Engineer: The target is large ribosomal subunit protein uL11B from Halalkalibacterium halodurans.

Target sequence: MEKVIKQIVTINLEAGKANPAKVGKDLAPTGINLLGFCNQYNEMTKLQLGLVVPAKITIYEDRSFNVKLKTPPAAFLLKKYAGVEKGAAQPGKEVVGSITTQQLRTIAEIKLPDLNTTSIDRAMKIIAGTARNMGINIEDD

Starting binder: DIEELIEEAEEKLYYLKNPRDQMEEFKEMNPEELSEEDREELIEILEEFAEEAEEQYRELLEEIERERRRNQ

Modelled complex:
Amino acid sequence: MEKVIKQIVTINLEAGKANPAKVGKDLAPTGINLLGFCNQYNEMTKLQLGLVVPAKITIYEDRSFNVKLKTPPAAFLLKKYAGVEKGAAQPGKEVVGSITTQQLRTIAEIKLPDLNTTSIDRAMKIIAGTARNMGINIEDD
Amino acid sequence: DIEELIEEAEEKLYYLKNPRDQMEEFKEMNPEELSEEDREELIEILEEFAEEAEEQYRELLEEIERERRRNQ
Repeated sequence: MEKVIKQIVTINLEAGKANPAKVGKDLAPTGINLLGFCNQYNEMTKLQLGLVVPAKITIYEDRSFNVKLKTPPAAFLLKKYAGVEKGAAQPGKEVVGSITTQQLRTIAEIKLPDLNTTSIDRAMKIIAGTARNMGINIEDD
Repeated sequence: DIEELIEEAEEKLYYLKNPRDQMEEFKEMNPEELSEEDREELIEILEEFAEEAEEQYRELLEEIERERRRNQ
């Protein structure tokens, strides 16, 4: 028996830090159990603390829901690995941090399931482009 | 068609009652799980939503009454 989808909501949340107040504005109109969602999200993301892990919430007509996690945004991963809080005000001229090629590969591997490619080399180029737009250099070796 | 209106009213009643049931749960949470500031903000959000649903529910009841008069 297939459930009928009522709506799909995607929200950006910090891993392990969902609470009803943070999601109430977005999710109260959906009629789902807010605390139930928050508890499930926090359990699903307990090993990813410090990351933004977007949640895709599929809500069915019986008000049950399914949560599917997306990978953290590339910008957050790059800032985390480079040790910076914000990107450059003038990308390309201002460098705020750096990562190694190995760290770039690690980020690309994390992002690969959400990227429209199966090639790690292409994923690395995509992430490198994002790093350049933020003022984060890629250092060899 | 009155059956469709009754079904809509039953759905709207859920959206009126569900936020209020959740508010009762959140009022019982201790501050370590939900801060007082977050609780007050959340209750305000849920109350506003419940009030909107209540108005819509009352409108549906009036529509049901009008439909019954039309069918007499």

Analyst: All structures and binding outcomes here are computational predictions, not measurements.

Engineer: What does E7D/E11D/Y15F do to the starting binder?

Analyst: It is expected to reduce affinity slightly, so the start remains our reference. In the binder's first helix, two acidic side chains shorten and a ring loses its hydroxyl. Neither version docks reliably, so contacts cannot explain the difference.

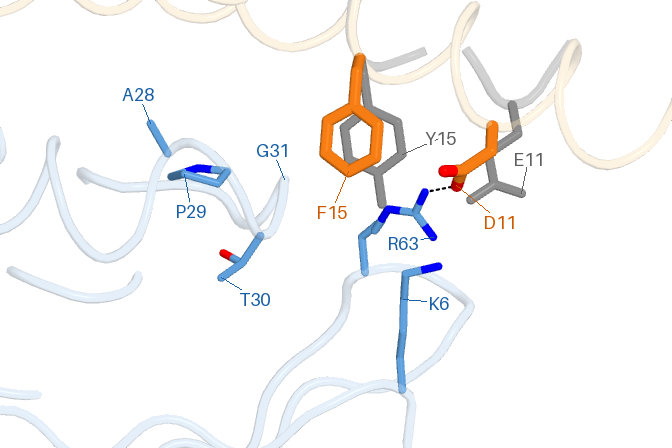
Y15F and E11D with target K6, A28 to G31 and R63; old side chains are gray, new ones orange and target residues blue. Only one of the repeated predictions is pictured each time, with dashes for its possible hydrogen bonds; the text goes by what most predictions agree on, which may be fewer bonds.

Engineer: How about N18T/M29L/L42F?

Analyst: Predicted affinity is about the same, and the reference stays. The replacements alter the binder's first helix, connecting loop and second helix, respectively, but its placement remains uncertain.

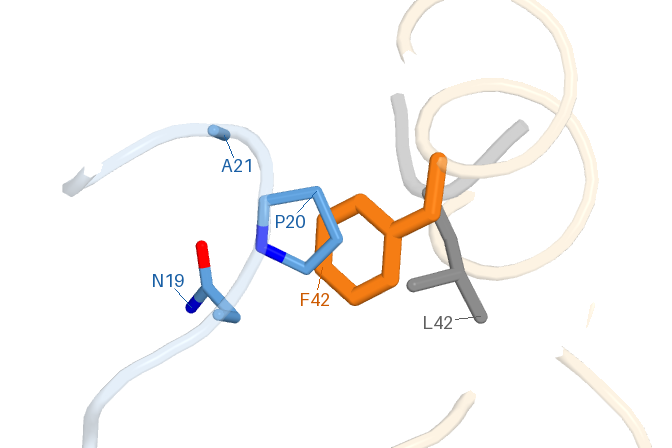
L42F with target N19, P20 and A21, the old binder overlaid on the new pose.

Engineer: And E11D/Y14D/I45H?

Analyst: This mutant is a poorer predicted binder. It exchanges an aromatic and an aliphatic side chain for more polar ones, but there is no trustworthy complex to show why it falls behind.

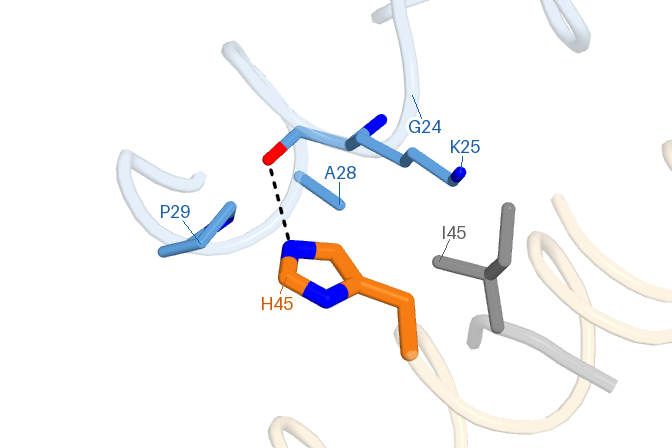
I45H with target G24, K25, A28 and P29.

Engineer: What happens with Y14E/E25M/L42V?

Analyst: Expected affinity hardly changes, so it is not carried forward. It does settle into a defined position: binder M25 rests against target L35, binder V42 meets target P20, and binder E14 grazes target R63. A plausible set of contacts evidently need not bring a gain.

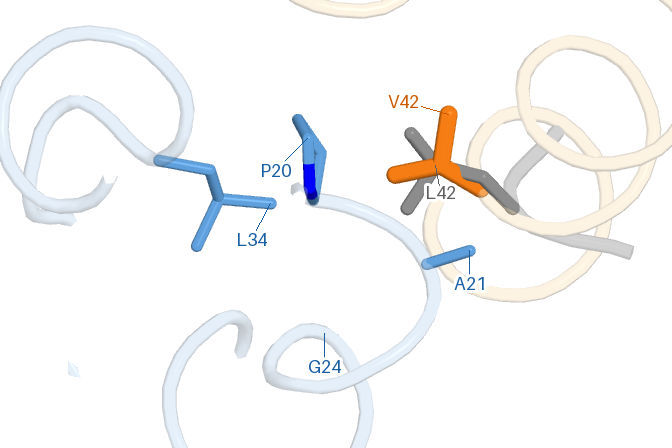
L42V with target P20, A21, G24 and L34.

Engineer: What about Y15W/Q22Y/I45S?

Analyst: It is expected to reduce affinity relative to the start. The first helix gains aromatic bulk and the second loses a hydrophobic side chain, but the docking is too uncertain to assign a cause.

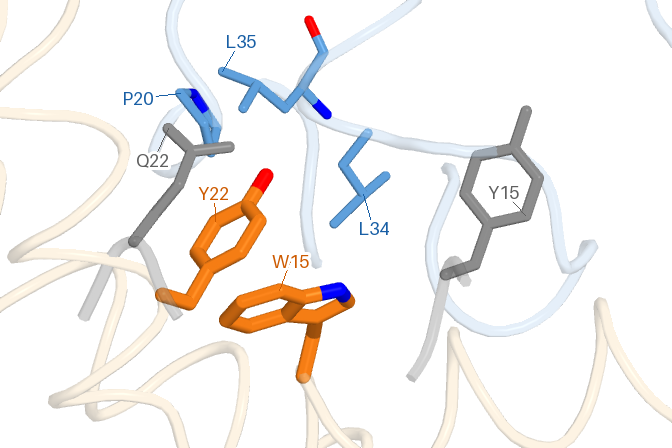
Q22Y and Y15W with target P20, L34 and L35, the old binder overlaid on the new pose.

Engineer: How does Y14D/Y15W/Q22V fare?

Analyst: It too is a poorer predicted binder. Valine generally suits helices less well than glutamine, which might contribute, though no dependable contacts explain the result.

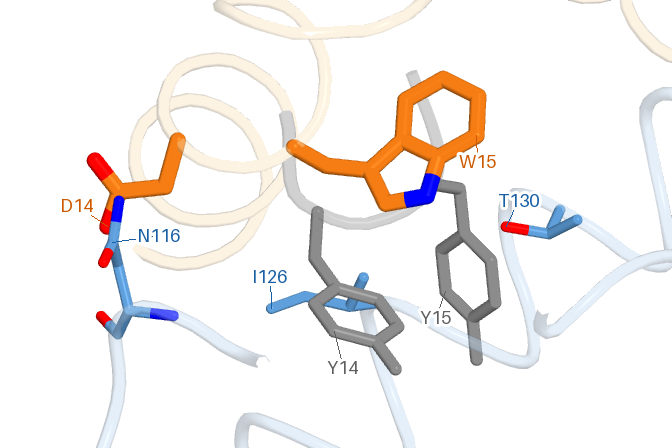
Y15W and Y14D with target N116, I126 and T130, the old binder overlaid on the new pose.

Engineer: And E11D/Y14N/N18S?

Analyst: Reduced affinity is expected, and the start is still the reference. All three replacements shorten side chains along the first helix. With no reliable placement, the reason stays open.

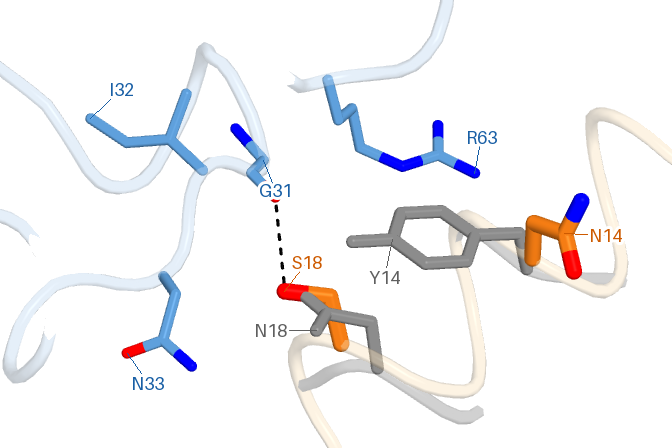
Y14N and N18S with target G31, I32, N33 and R63, the old binder overlaid on the new pose.

Engineer: What does E11D/Y14D/P19A do?

Analyst: It is expected to enhance affinity and becomes the reference. The previously unplaced binder now docks, with its D11 forming salt bridges to target K6 and R63, and its D14 to R63. Negative carboxylates suit these positively charged strand residues.

Binder A19 makes no lasting contact, but removing a proline may steady the first helix. Both aspartates also appeared in the poorer E11D/Y14D/I45H mutant, so any benefit from them seems to depend on losing binder P19, keeping I45, or both.

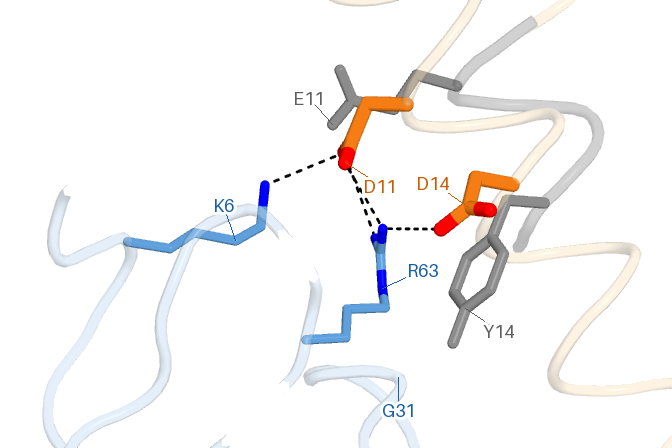
E11D and Y14D with target K6, G31 and R63.

Engineer: From that reference, what about D11W/I45W/F49W?

Analyst: The mutant is a far poorer predicted binder and no longer docks reliably. In the reference, binder D11 supplies salt bridges, binder I45 lies against target G24 and K25, and binder F49 covers target A28 and P29. Tryptophans remove that charge and may crowd the target helix, although their separate effects are unknown.

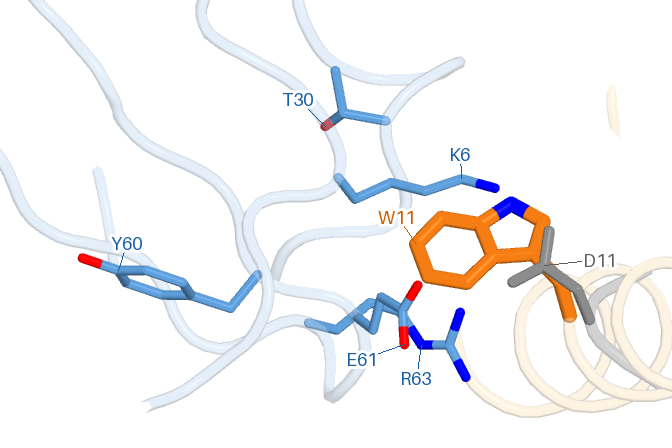
D11W with target K6, T30, Y60, E61 and R63.

Engineer: How does E7D/Y15F/F49H compare?

Analyst: Predicted affinity is essentially unchanged, so the reference holds. Without its hydroxyl, binder residue 15 loses a hydrogen bond to the backbone of target A28. Its ring trades target A28 for T30 while keeping P29, G31 and R63. Binder H49 keeps target P29 but loses A28, and binder residue 7 has no persistent contact either way.

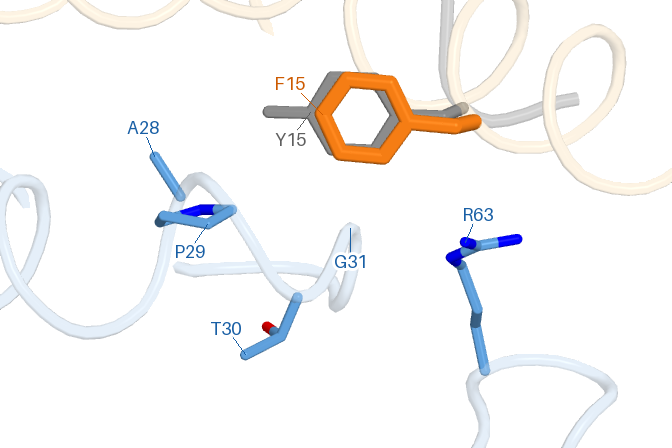
Y15F with target A28, P29, T30, G31 and R63.

Engineer: And N18S/A19L?

Analyst: This is a better predicted binder and the new reference. Binder N18 only brushed target G31 and R63, whereas S18 hydrogen bonds to the G31 backbone. Binder L19 adds a glancing contact with target A28.

The short hydroxyl side chain plausibly fits this target loop well, but neither replacement is tested alone. N18S also occurred in a poorer mutant that retained binder P19, so context probably matters.

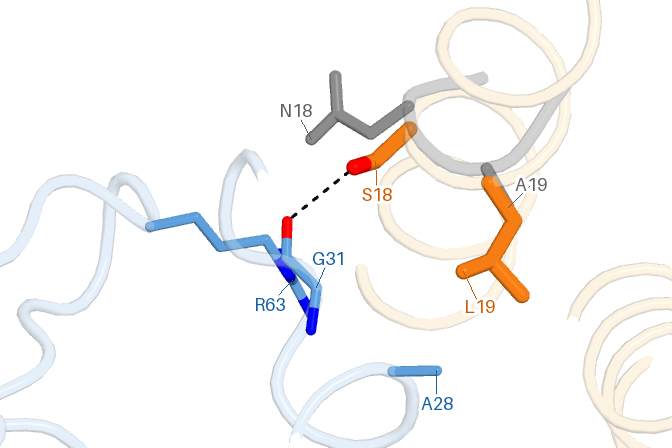
N18S and A19L with target A28, G31 and R63.

Engineer: What happens with Y15F/L42V/F49H?

Analyst: It is expected to enhance affinity, and all three replacements join the reference. Binder F15 gives up the hydrogen bond to target A28 but adds T30 and R63 to its contacts with P29 and G31. The smaller binder V42 keeps target P20 and releases A21, while binder H49 retains both target A28 and P29.

Elsewhere, binder L34, E41 and I45 gain contacts with target P20, A21 and G24, respectively, and binder F26 loses target L34. This suggests the binder reseats itself. Each replacement appeared earlier in a neutral mutant, so the gain may depend on this combination and background.

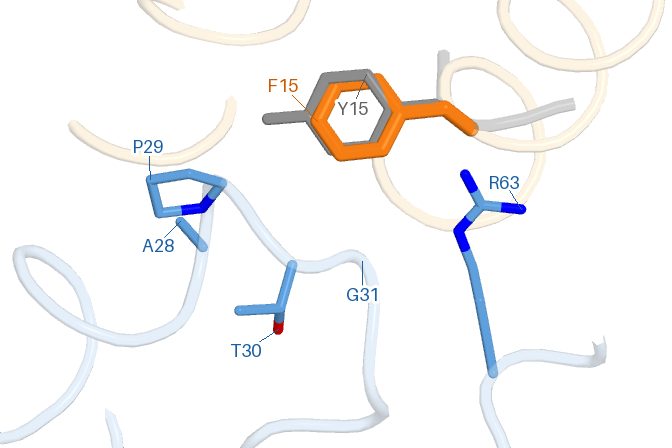
Y15F with target A28 to G31 and R63.

Engineer: What about D11Q/H49W?

Analyst: That pair is expected to reduce affinity and is dropped. Neutral binder Q11 loses the salt bridges to target K6 and R63, merely skimming R63. Binder W49 keeps target P29 but loses A28, and binder F15 loses target T30. Binder D14 regains a salt bridge to target R63, apparently without making up the difference.

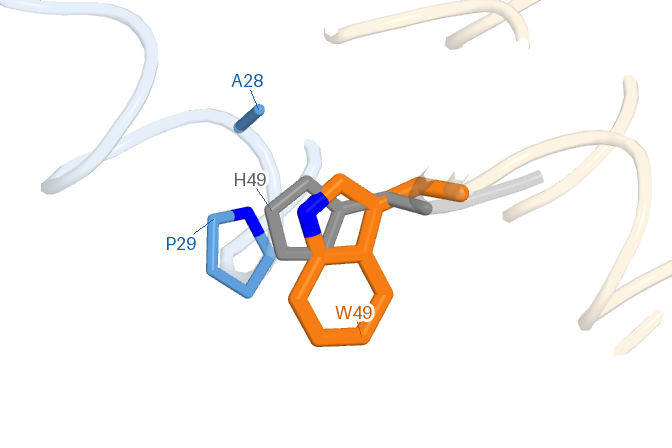
H49W with target A28 and P29.

Engineer: How does K17Q/E47Q/R58E fare?

Analyst: It leaves predicted affinity about level, and the reference stands. None of these binder positions holds a stable target contact before or after, which probably explains why the charge changes are tolerated.

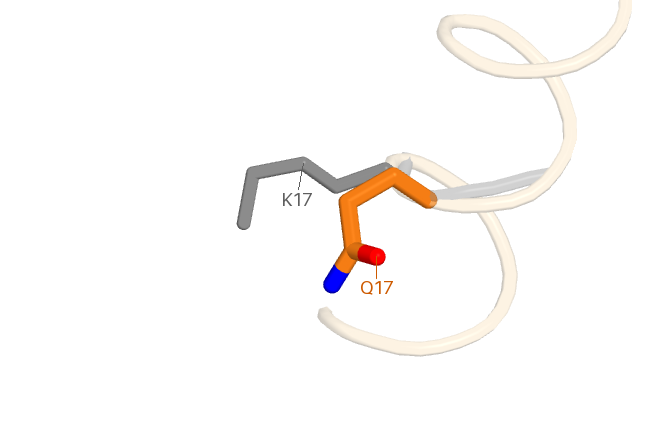
K17Q, with no target residue near enough to draw.

Engineer: And Q22E/F26L/D38I?

Analyst: Affinity is expected to fall sharply, and the mutant has no dependable placement. In the reference, binder Q22 hydrogen bonds to the backbone of target I32 and L34 and rests against N33. Binder F26 contacts target P20 and L35, and binder D38 touches target A21.

Glutamate lacks glutamine's hydrogen bond donor, and leucine offers less surface than phenylalanine. Either could hurt, as could D38I, but this mutant cannot separate them.

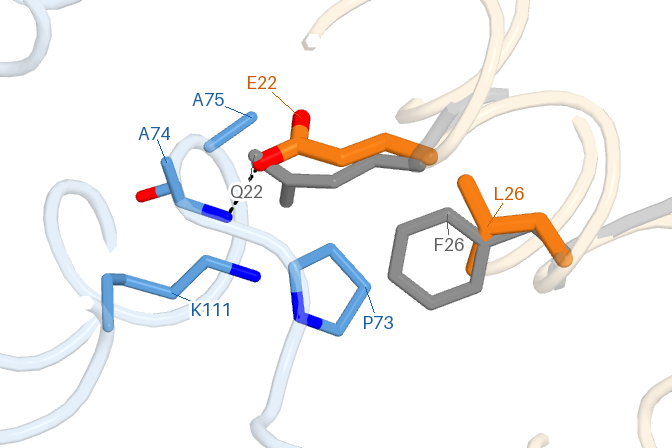
Q22E and F26L with target P73, A74, A75 and K111, the old binder overlaid on the new pose.

Engineer: Which design comes out best overall?

Analyst: The one carrying E11D/Y14D/Y15F/N18S/P19L/L42V/F49H. It is a far better predicted binder than the start, with moderate confidence in its modelled interface.

Final sequence: DIEELIEEAEDKLDFLKSLRDQMEEFKEMNPEELSEEDREEVIEILEEHAEEAEEQYRELLEEIERERRRNQ

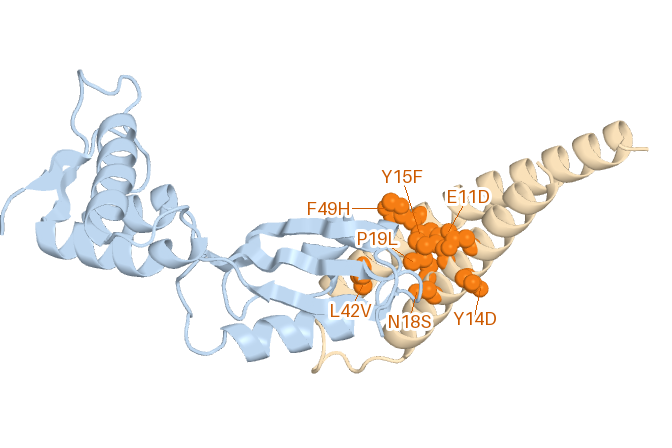
The final complex, with the target pale blue, the binder pale orange and side chains that differ from the start as orange spheres.

Engineer: So what does this target want from a binder?

Analyst: Along the binder's first helix, the predictions favor aspartate at 11 facing target K6 and R63, and an aromatic ring at 15 over target P29 to G31. They also favor polar groups that reach the target backbone: a small serine at 18 for G31, and glutamine at 22 for I32 and L34.

The rest is mostly close packing. Binder F26, M29, L34 and V42 supply hydrophobic side chains around target P20 and L35. Binder D38 and E41 meet target A21, binder I45 covers target G24, and a modest ring at binder 49 sits on target A28 and P29.

The predictions argue against proline at binder 19, losing the charge at 11, replacing Q22 or I45, and putting tryptophan into this interface. Because every mutant combines replacements, these preferences are inferences about positions working together.